Tuning an antibody Fv against a bacterial ribonuclease H-like protein

The starting design is an antibody Fv whose heavy chain lies along a strand of a bacterial 14.7 kDa ribonuclease H-like protein, while its light chain reaches the neighbouring helices and a loop.

Target: MTLTIHIDGAARGNPGPAAFAAVFLQDGQLLLEEKQFVGKTTNNVAEYLALLHALRRAAQMGARRLHIFSDSELLVRQMTGVYQVRDPKLRQLYEQAQELVRQFEEVRLTHVPRKQNRQADKLCNQALDEAERLGLTDHHPS

Starting design: VH: EVQLVESGGGLVQPGGSLRLSCAASGFIFSSYDMVWVRQAPGKGLEWVAFIRYDGSKKYYADTMKGRFTISRDNSKNTLYLQMNSLRAEDTAVYYCTRYNKVQPEKQVWGQGTLVTVSS VL: DIQMTQSPSSLSASVGDRVTITCSASSSVAGVYWYQQKPGKSPKPWIYRTNNLFSGVPSRFSGSGSGTDFTLTISSLQPEDFATYYCQHISDKSFTFGQGTKVEIK

Here is the predicted structure of the unmutated complex.
Amino acid sequence: MTLTIHIDGAARGNPGPAAFAAVFLQDGQLLLEEKQFVGKTTNNVAEYLALLHALRRAAQMGARRLHIFSDSELLVRQMTGVYQVRDPKLRQLYEQAQELVRQFEEVRLTHVPRKQNRQADKLCNQALDEAERLGLTDHHPS
Amino acid sequence: EVQLVESGGGLVQPGGSLRLSCAASGFIFSSYDMVWVRQAPGKGLEWVAFIRYDGSKKYYADTMKGRFTISRDNSKNTLYLQMNSLRAEDTAVYYCTRYNKVQPEKQVWGQGTLVTVSS
Amino acid sequence: DIQMTQSPSSLSASVGDRVTITCSASSSVAGVYWYQQKPGKSPKPWIYRTNNLFSGVPSRFSGSGSGTDFTLTISSLQPEDFATYYCQHISDKSFTFGQGTKVEIK
């Protein structure tokens, strides 16, 4: 089983209310869309949470081969070993992601422009809008 | 069961040309970046060229630029190295390797093919 | 291109010795790869991203370092460890090797 996965993470503020999304496809056919409010954090953390979720869900779905698309250049360059991960919080998430990647026969991670990641971006915004309407984004002075 | 088999090496005169091939089997070839590495007799390893899994990006060691061209045919599961204007210092065993930036532990090397450049 | 310099060029050691090989980059790199090669054989991937062993590599091997300075350590040298070891830098555009370190038993 081979999956194509589009991921996105977003925060409104630095840090601020944050969410992630993942869109799962097989042979161009939509299988699953997920979105999740994750509380207060940064954009970069939200991007890694999206990746971790996608990897865990793909494993649960029995996938052996993944092609993951992200509009985060930092995440892609860190995961492919081009950039060092010096921030301790990101380093912890990076190491978890690398461990999960080892479970798969083949994984590709490709950077794409935001305009090629529209559905994942839309789902992130929906999760953030929903959290605001439900009062889950408390009014922190920031 | 994963295999990389290089071919096309042999004896060639200075100024000549050769095309090396690397036949891949036992994996999805179009999912991997490919690299050529060479080793002159009694010498160390030297990177030659890189090609992205889809053929969209190619990079060369500075000493190879202009003389060597890396290419791939994903429909034939084959990697190529076109070598032109060959010199005595190009005498080496040439290895192909598969590479995955996210899963570097999946790296595999072929057995190599010998190129001898001599009059 | 980044230059990778290994030290020493060669060494002799006894079975059971701790052996340390160093690899220095001309500028900071995210990590290095290590390879073992025996005469007449293809190089074998040995360590990836500084400190991760490839499958089948004995636990007496370890890697460490950051920035410009990296090491490969053999905690208790065995007869089968007699080989040449290469470090390598990998980036988006470069796959540069060090010159190698030959390990001889004696």
């Amino acid at each position: 089983m081979t999956l194509t996965i589009h991921i996105d993470g977003a925060a409104r503020g630095n840090p601020g209310p944050a969410a992630f999304a993942a869109v799962f496809l097989q042979d161009g056919q939509l299988l699953l869309e997920e979105k999740q409010f994750v509380g207060k954090t940064t954009n970069n953390v939200a991007e890694y949470l999206a990746l971790l979720h996608a990897l865990r869900r793909a494993a649960q779905m029995g996938a052996r081969r993944l092609h993951i698309f992200s509009d985060s250049e930092l995440l892609v360059r860190q995961m492919t070993g081009v950039y060092q991960v010096r921030d301790p919080k990101l380093r912890q998430l990076y190491e978890q992601a690398q461990e999960l990647v080892r479970q798969f026969e083949e994984v590709r991670l490709t950077h794409v422009p935001r305009k090629q990641n529209r559905q994942a971006d839309k789902l992130c915004n929906q999760a953030l809008d929903e959290a605001e309407r439900l009062g889950l984004t408390d009014h922190h002075p920031s | 069961e994963v295999q990389l088999v290089e071919s096309g090496g042999g004896l060639v005169q200075p100024g000549g040309s050769l095309r090396l091939s690397c036949a891949a089997s036992g994996f999805i070839f179009s999912s991997y970046d490919m690299v050529w590495v060479r080793q002159a007799p009694g010498k160390g390893l030297e990177w030659v060229a890189f090609i992205r899994y889809d053929g969209s990006k190619k990079y060369y060691a500075d000493t190879m630029k202009g003389r060597f061209t890396i290419s791939r045919d994903n429909s034939k599961n084959t990697l190529y190295l076109q070598m032109n204007s060959l010199r005595a210092e190009d005498t080496a065993v040439y290895y192909c390797t598969r590479y995955n930036k996210v899963q570097p532990e999946k790296q595999v090397w072929g057995q190599g093919t010998l190129v001898t450049v001599s009059s | 291109d980044i230059q990778m310099t290994q030290s020493p060029s060669s060494l002799s050691a006894s079975v059971g010795d701790r052996v340390t090989i160093t690899c220095s980059a001309s500028s900071s790199v995210a990590g290095v790869y290590w390879y073992q090669q025996k005469p007449g054989k293809s190089p074998k991937p040995w360590i990836y991203r500084t400190n991760n062993l490839f499958s089948g590599v004995p636990s007496r091997f370890s890697g460490s370092g950051s920035g410009t300075d990296f090491t490969l350590t053999i905690s208790s040298l065995q007869p089968e460890d007699f080989a040449t070891y290469y470090c390598q830098h990998i980036s988006d555009k470069s796959f540069t090797f060090g010159q190698g370190t030959k390990v001889e038993i004696k």

Numbering is sequential along each chain. Every structure and effect here comes from a prediction, and none has been confirmed by experiment.

CDR-H3 sits at the centre. Heavy N100 and Q103 hydrogen bond to the target backbone, and heavy V102 nestles against target V101, V107 and L109. On one flank, heavy I28, Y32 and Y53 meet target R65, E106 and R108, respectively. On the other, light Y48 bonds to target R102, light R49 to target M79 and Q98, and light D92 pairs with target R77. Each candidate is made from the incumbent, the best design so far, and compared with it.

The first candidate, heavy Y53A, is predicted to bind more weakly. The CDR-H2 tyrosine rests on target R108, whereas alanine keeps no stable contact and the Fv adopts a different pose. The ring probably helps seat this flank.

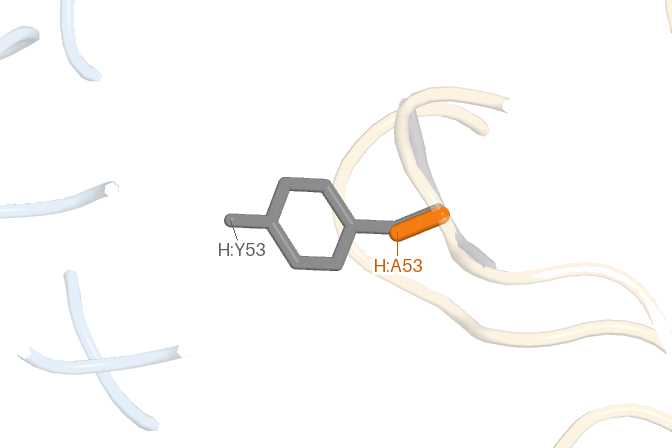
Heavy Y53A, with the old binder laid onto the new pose, the old side chain gray and the new one orange; target residues, blue in close-ups, are too distant to be drawn here. Here and below, any dashes link polar atoms that lie close in one sampled model; a bond that most other predictions lack is treated as absent in the text.

Heavy I28T, in CDR-H1, leaves predicted binding about the same. Isoleucine leans on target R65, while threonine only grazes R65 and E106, and heavy Y32 loses its hydrogen bond to target E106. These contacts seem to contribute little, and the incumbent stays.

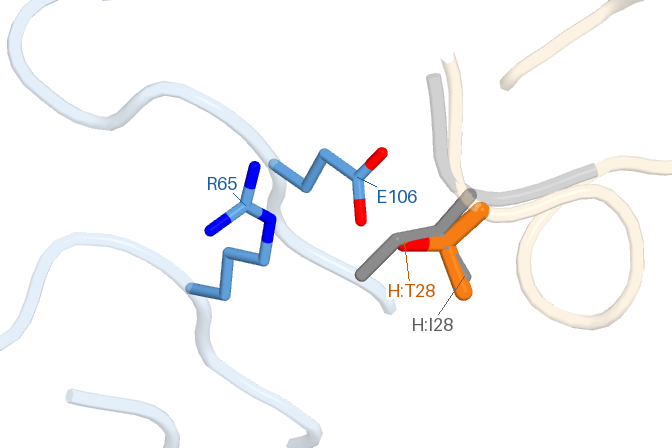
Heavy I28T beside target R65 and E106.

Combining heavy Y32Q and K101Y with light A30S and Y48H has a negative predicted effect. Heavy Q32 keeps the hydrogen bond to target E106 but loses the ring's packing, and light H48 gives up the bond to target R102. Heavy Y101 stays against target T80. New bonds, from light S30 to the backbone of target G81 and from heavy K106 to that of target E105, apparently cannot compensate, though no single change can be blamed.

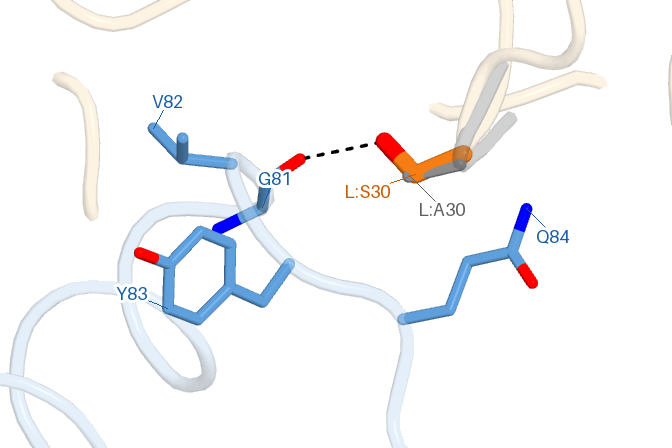
Light A30S with target G81, V82, Y83 and Q84.

With heavy I28R, V102P and Q103W plus light R49L, predicted binding is far weaker. No reliable pose emerges, so the new contacts cannot be read. The set replaces the central valine and removes side chains that bond to the target backbone, which plausibly disrupts the core, but the individual effects cannot be separated.

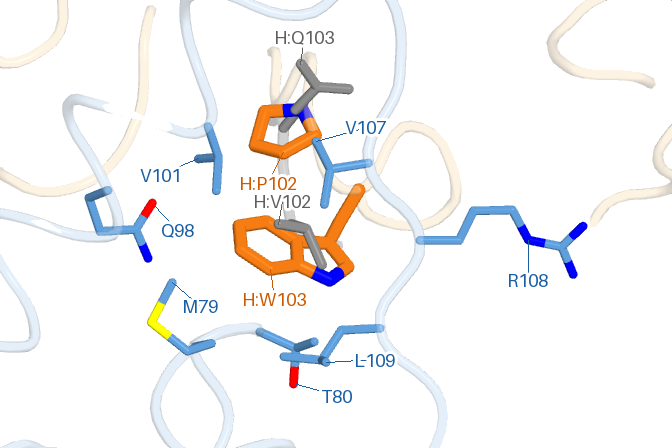
Heavy Q103W and V102P with target M79, T80, Q98, V101 and V107 to L109.

Heavy K101F has a positive predicted effect and becomes the incumbent. Like the lysine, this CDR-H3 phenylalanine lies against target T80, and heavy K106 now bonds to the backbone of target E105. A ring may cover the threonine's methyl group better than a flexible, charged chain does, or help settle the loop.

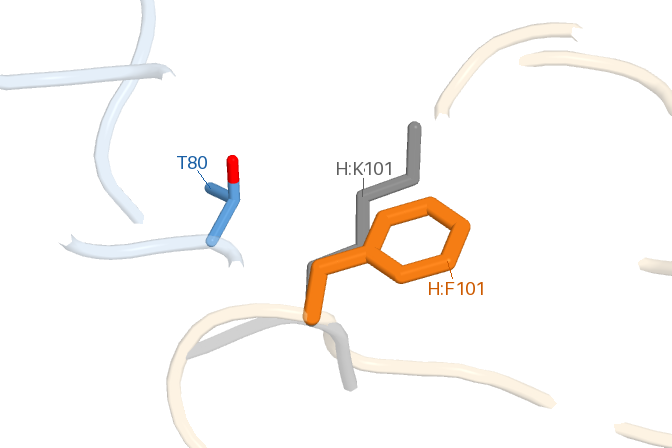
Heavy K101F beside target T80.

The next candidate, heavy E105W, is predicted to bind more tightly and is carried forward. The glutamate has no lasting partner, but tryptophan reaches target V101 and R102 on a helix. The broad indole probably extends the CDR-H3 footprint by covering the valine and the hydrocarbon stem of the arginine.

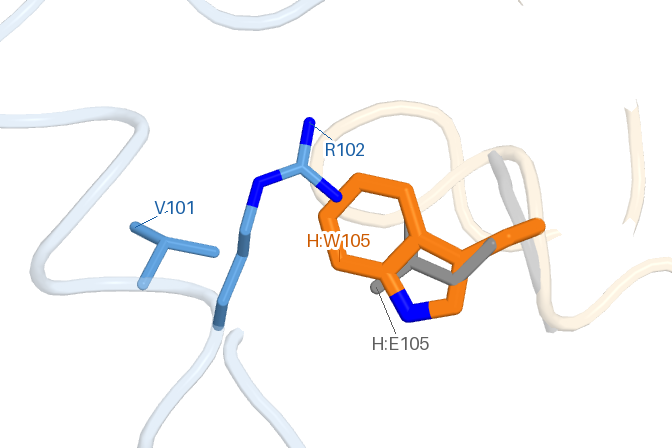
Heavy E105W with target V101 and R102.

For heavy Y53R, predicted binding is weaker. In the incumbent, the tyrosine touches target H67 and R108. Arginine still lies against R108 but brings positive charges together, and a new bond from light R49 to target Y94 does not rescue it. Since alanine also falls short, losing the ring is the likely common cost, with repulsion perhaps adding to it.

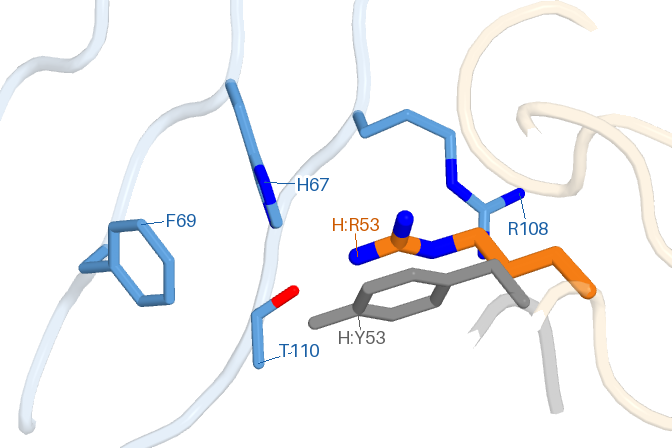
Heavy Y53R with target H67, F69, R108 and T110.

Heavy Q103V has a large negative predicted effect. Glutamine hydrogen bonds to the backbone of target V101, F104 and V107 while fitting against V101, E106 and V107. Valine, shorter and without an amide, merely brushes V101 and V107. The glutamine looks like an anchor for the stretch where the target passes from helix to strand.

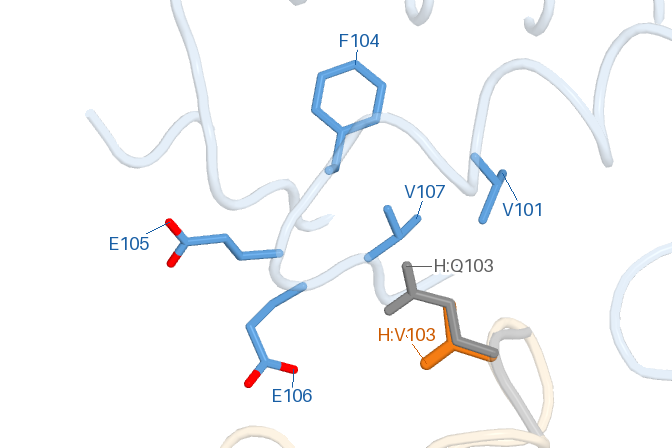
Heavy Q103V with target V101 and F104 to V107.

A candidate carrying heavy Y32K is predicted to bind more weakly. Lysine stays against target E106 and swaps the tyrosine's hydrogen bond for a salt bridge, while heavy V102 gains contact with target R108 and light R49 bonds to target Y94. These contacts do not explain the loss, a reminder that a new salt bridge need not be a net gain.

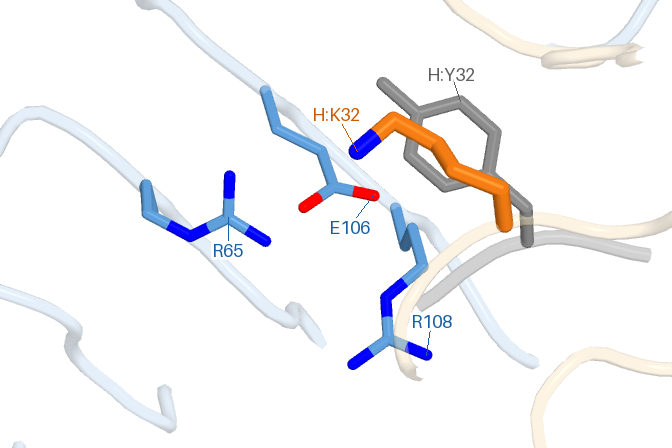
Heavy Y32K with target R65, E106 and R108.

The predicted effect of heavy F101Y is neutral, so phenylalanine stays. Either ring rests on target T80, and the hydroxyl finds no partner on the target. This suggests that the ring is what counts, and that this tyrosine is an unlikely culprit in the earlier combination containing it.

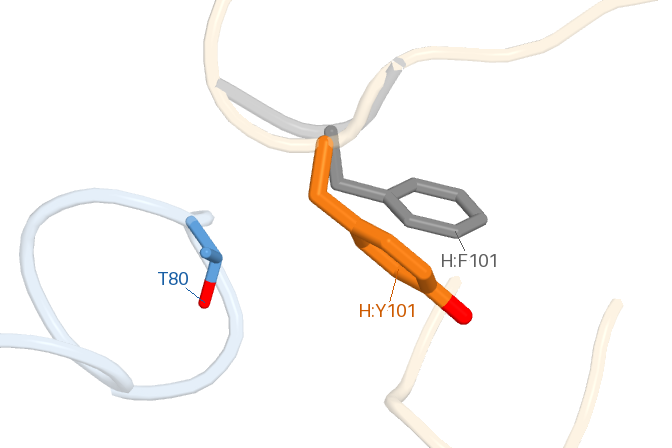
Heavy F101Y beside target T80.

Light R49Y, in CDR-L2, makes predicted binding much weaker. Arginine bridges the backbone of target M79 and the side chain of target Q98, whereas tyrosine forms neither hydrogen bond and simply lies on target G81. The site seems to need arginine's reach and its spread of hydrogen bond donors.

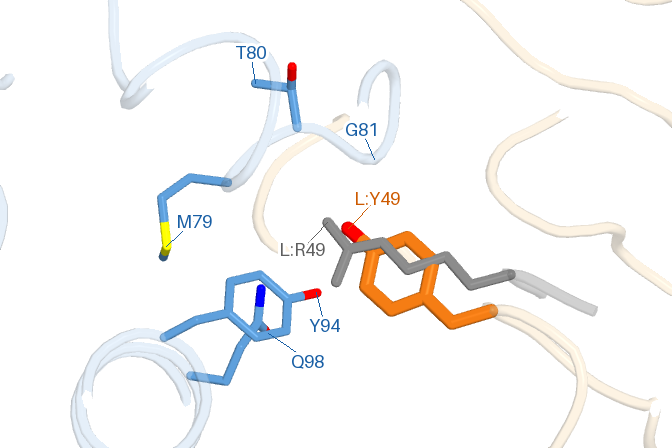
Light R49Y with target M79, T80, G81, Y94 and Q98.

With light D92Y, in CDR-L3, predicted binding is essentially unchanged, and the incumbent stands. The salt bridge to target R77 goes, but tyrosine hydrogen bonds to target T80 and covers T80 and V82. It looks like an even trade.

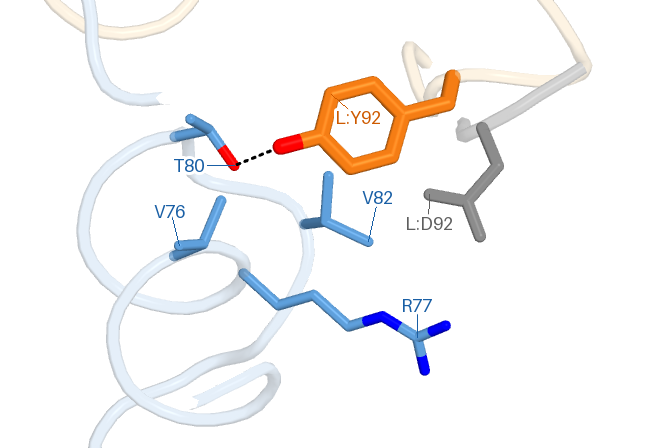
Light D92Y with target V76, R77, T80 and V82.

Heavy V102M is predicted to bind about as tightly as the incumbent and is not kept. Methionine retains target V107 and L109, leaves target V101, and spreads onto target M79, T80 and R108. The wider reach brings no evident benefit over the compact valine.

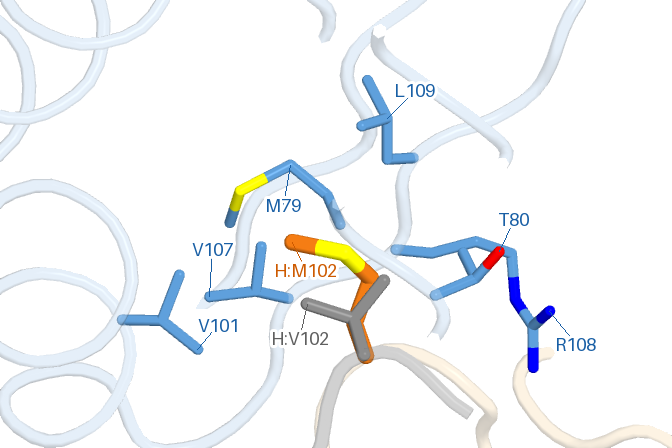
Heavy V102M with target M79, T80, V101 and V107 to L109.

At the same position, heavy V102F has a strongly negative predicted effect. Phenylalanine keeps the valine's partners and adds target M79 and R108, so the contacts alone do not account for it. Perhaps a flexible methionine can adapt to this space, while a bulky, rigid ring strains the surrounding fit.

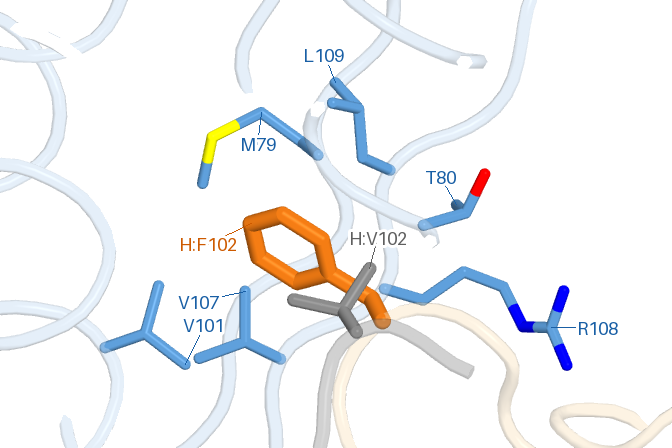
Heavy V102F with target M79, T80, V101 and V107 to L109.

Together, heavy S31G and Y99F and light G31N and D92E give stronger predicted binding and a new incumbent. Heavy G31 preserves a bond from its backbone to target R108, and heavy F99 loses the tyrosine's faint contact with that arginine. Light N31 bonds to the backbone of target G81, where glycine has no steady partner, and light E92 rests on target V82 in place of the R77 salt bridge. Elsewhere, heavy Y32 shifts its bond from target E106 to the backbone of target E105, and light R49 gains one to target Y94. The new backbone bonds may help, but the credit belongs to the whole set.

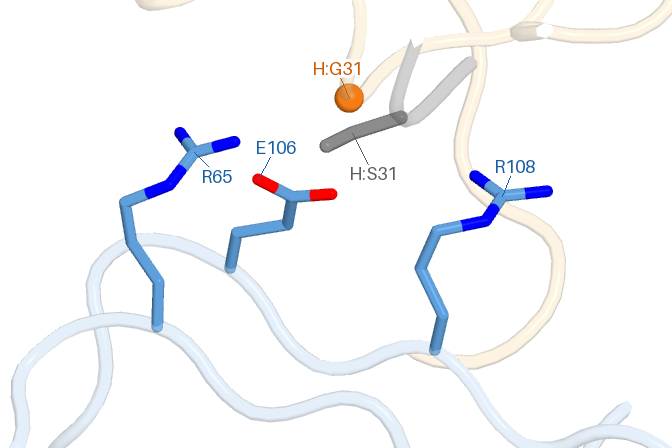
Heavy S31G with target R65, E106 and R108.

That candidate is the best overall, carrying heavy S31G, Y99F, K101F and E105W with light G31N and D92E. Its interface is modelled with confidence, and it is predicted to bind far more tightly than the start.

Final design: VH: EVQLVESGGGLVQPGGSLRLSCAASGFIFSGYDMVWVRQAPGKGLEWVAFIRYDGSKKYYADTMKGRFTISRDNSKNTLYLQMNSLRAEDTAVYYCTRFNFVQPWKQVWGQGTLVTVSS VL: DIQMTQSPSSLSASVGDRVTITCSASSSVANVYWYQQKPGKSPKPWIYRTNNLFSGVPSRFSGSGSGTDFTLTISSLQPEDFATYYCQHISEKSFTFGQGTKVEIK

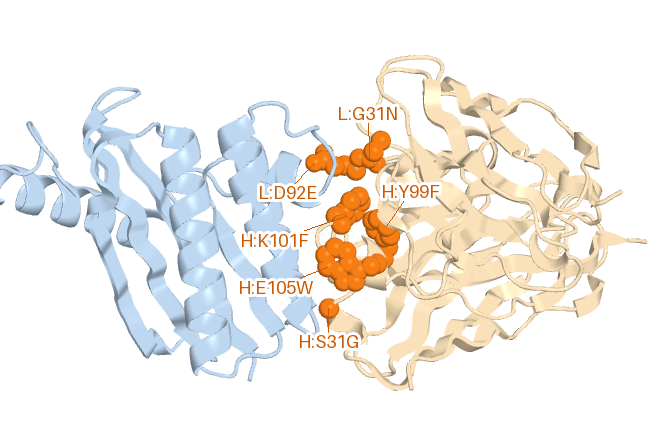
The whole final complex, with the target pale blue, the binder pale orange and the side chains that differ from the start as orange spheres.

The predictions favor a binder that grips this target's exposed backbone. Glutamine at heavy 103 does so between target V101 and V107, alongside heavy N100 and K106, and arginine at light 49 does so at target M79. The hydrophobic patch around target V107 and L109 suits valine at heavy 102 and tolerates methionine. Around that core, aromatic side chains are favored: phenylalanine or tyrosine at heavy 101 over target T80, tryptophan at heavy 105 over target V101 and R102, and tyrosines at heavy 32 and 53. Heavy 28 and light 92 appear more forgiving. The predictions argue against trading the backbone anchors for packing alone, putting a bulky ring at heavy 102, shrinking heavy 53, or replacing either flanking heavy tyrosine with a positive charge.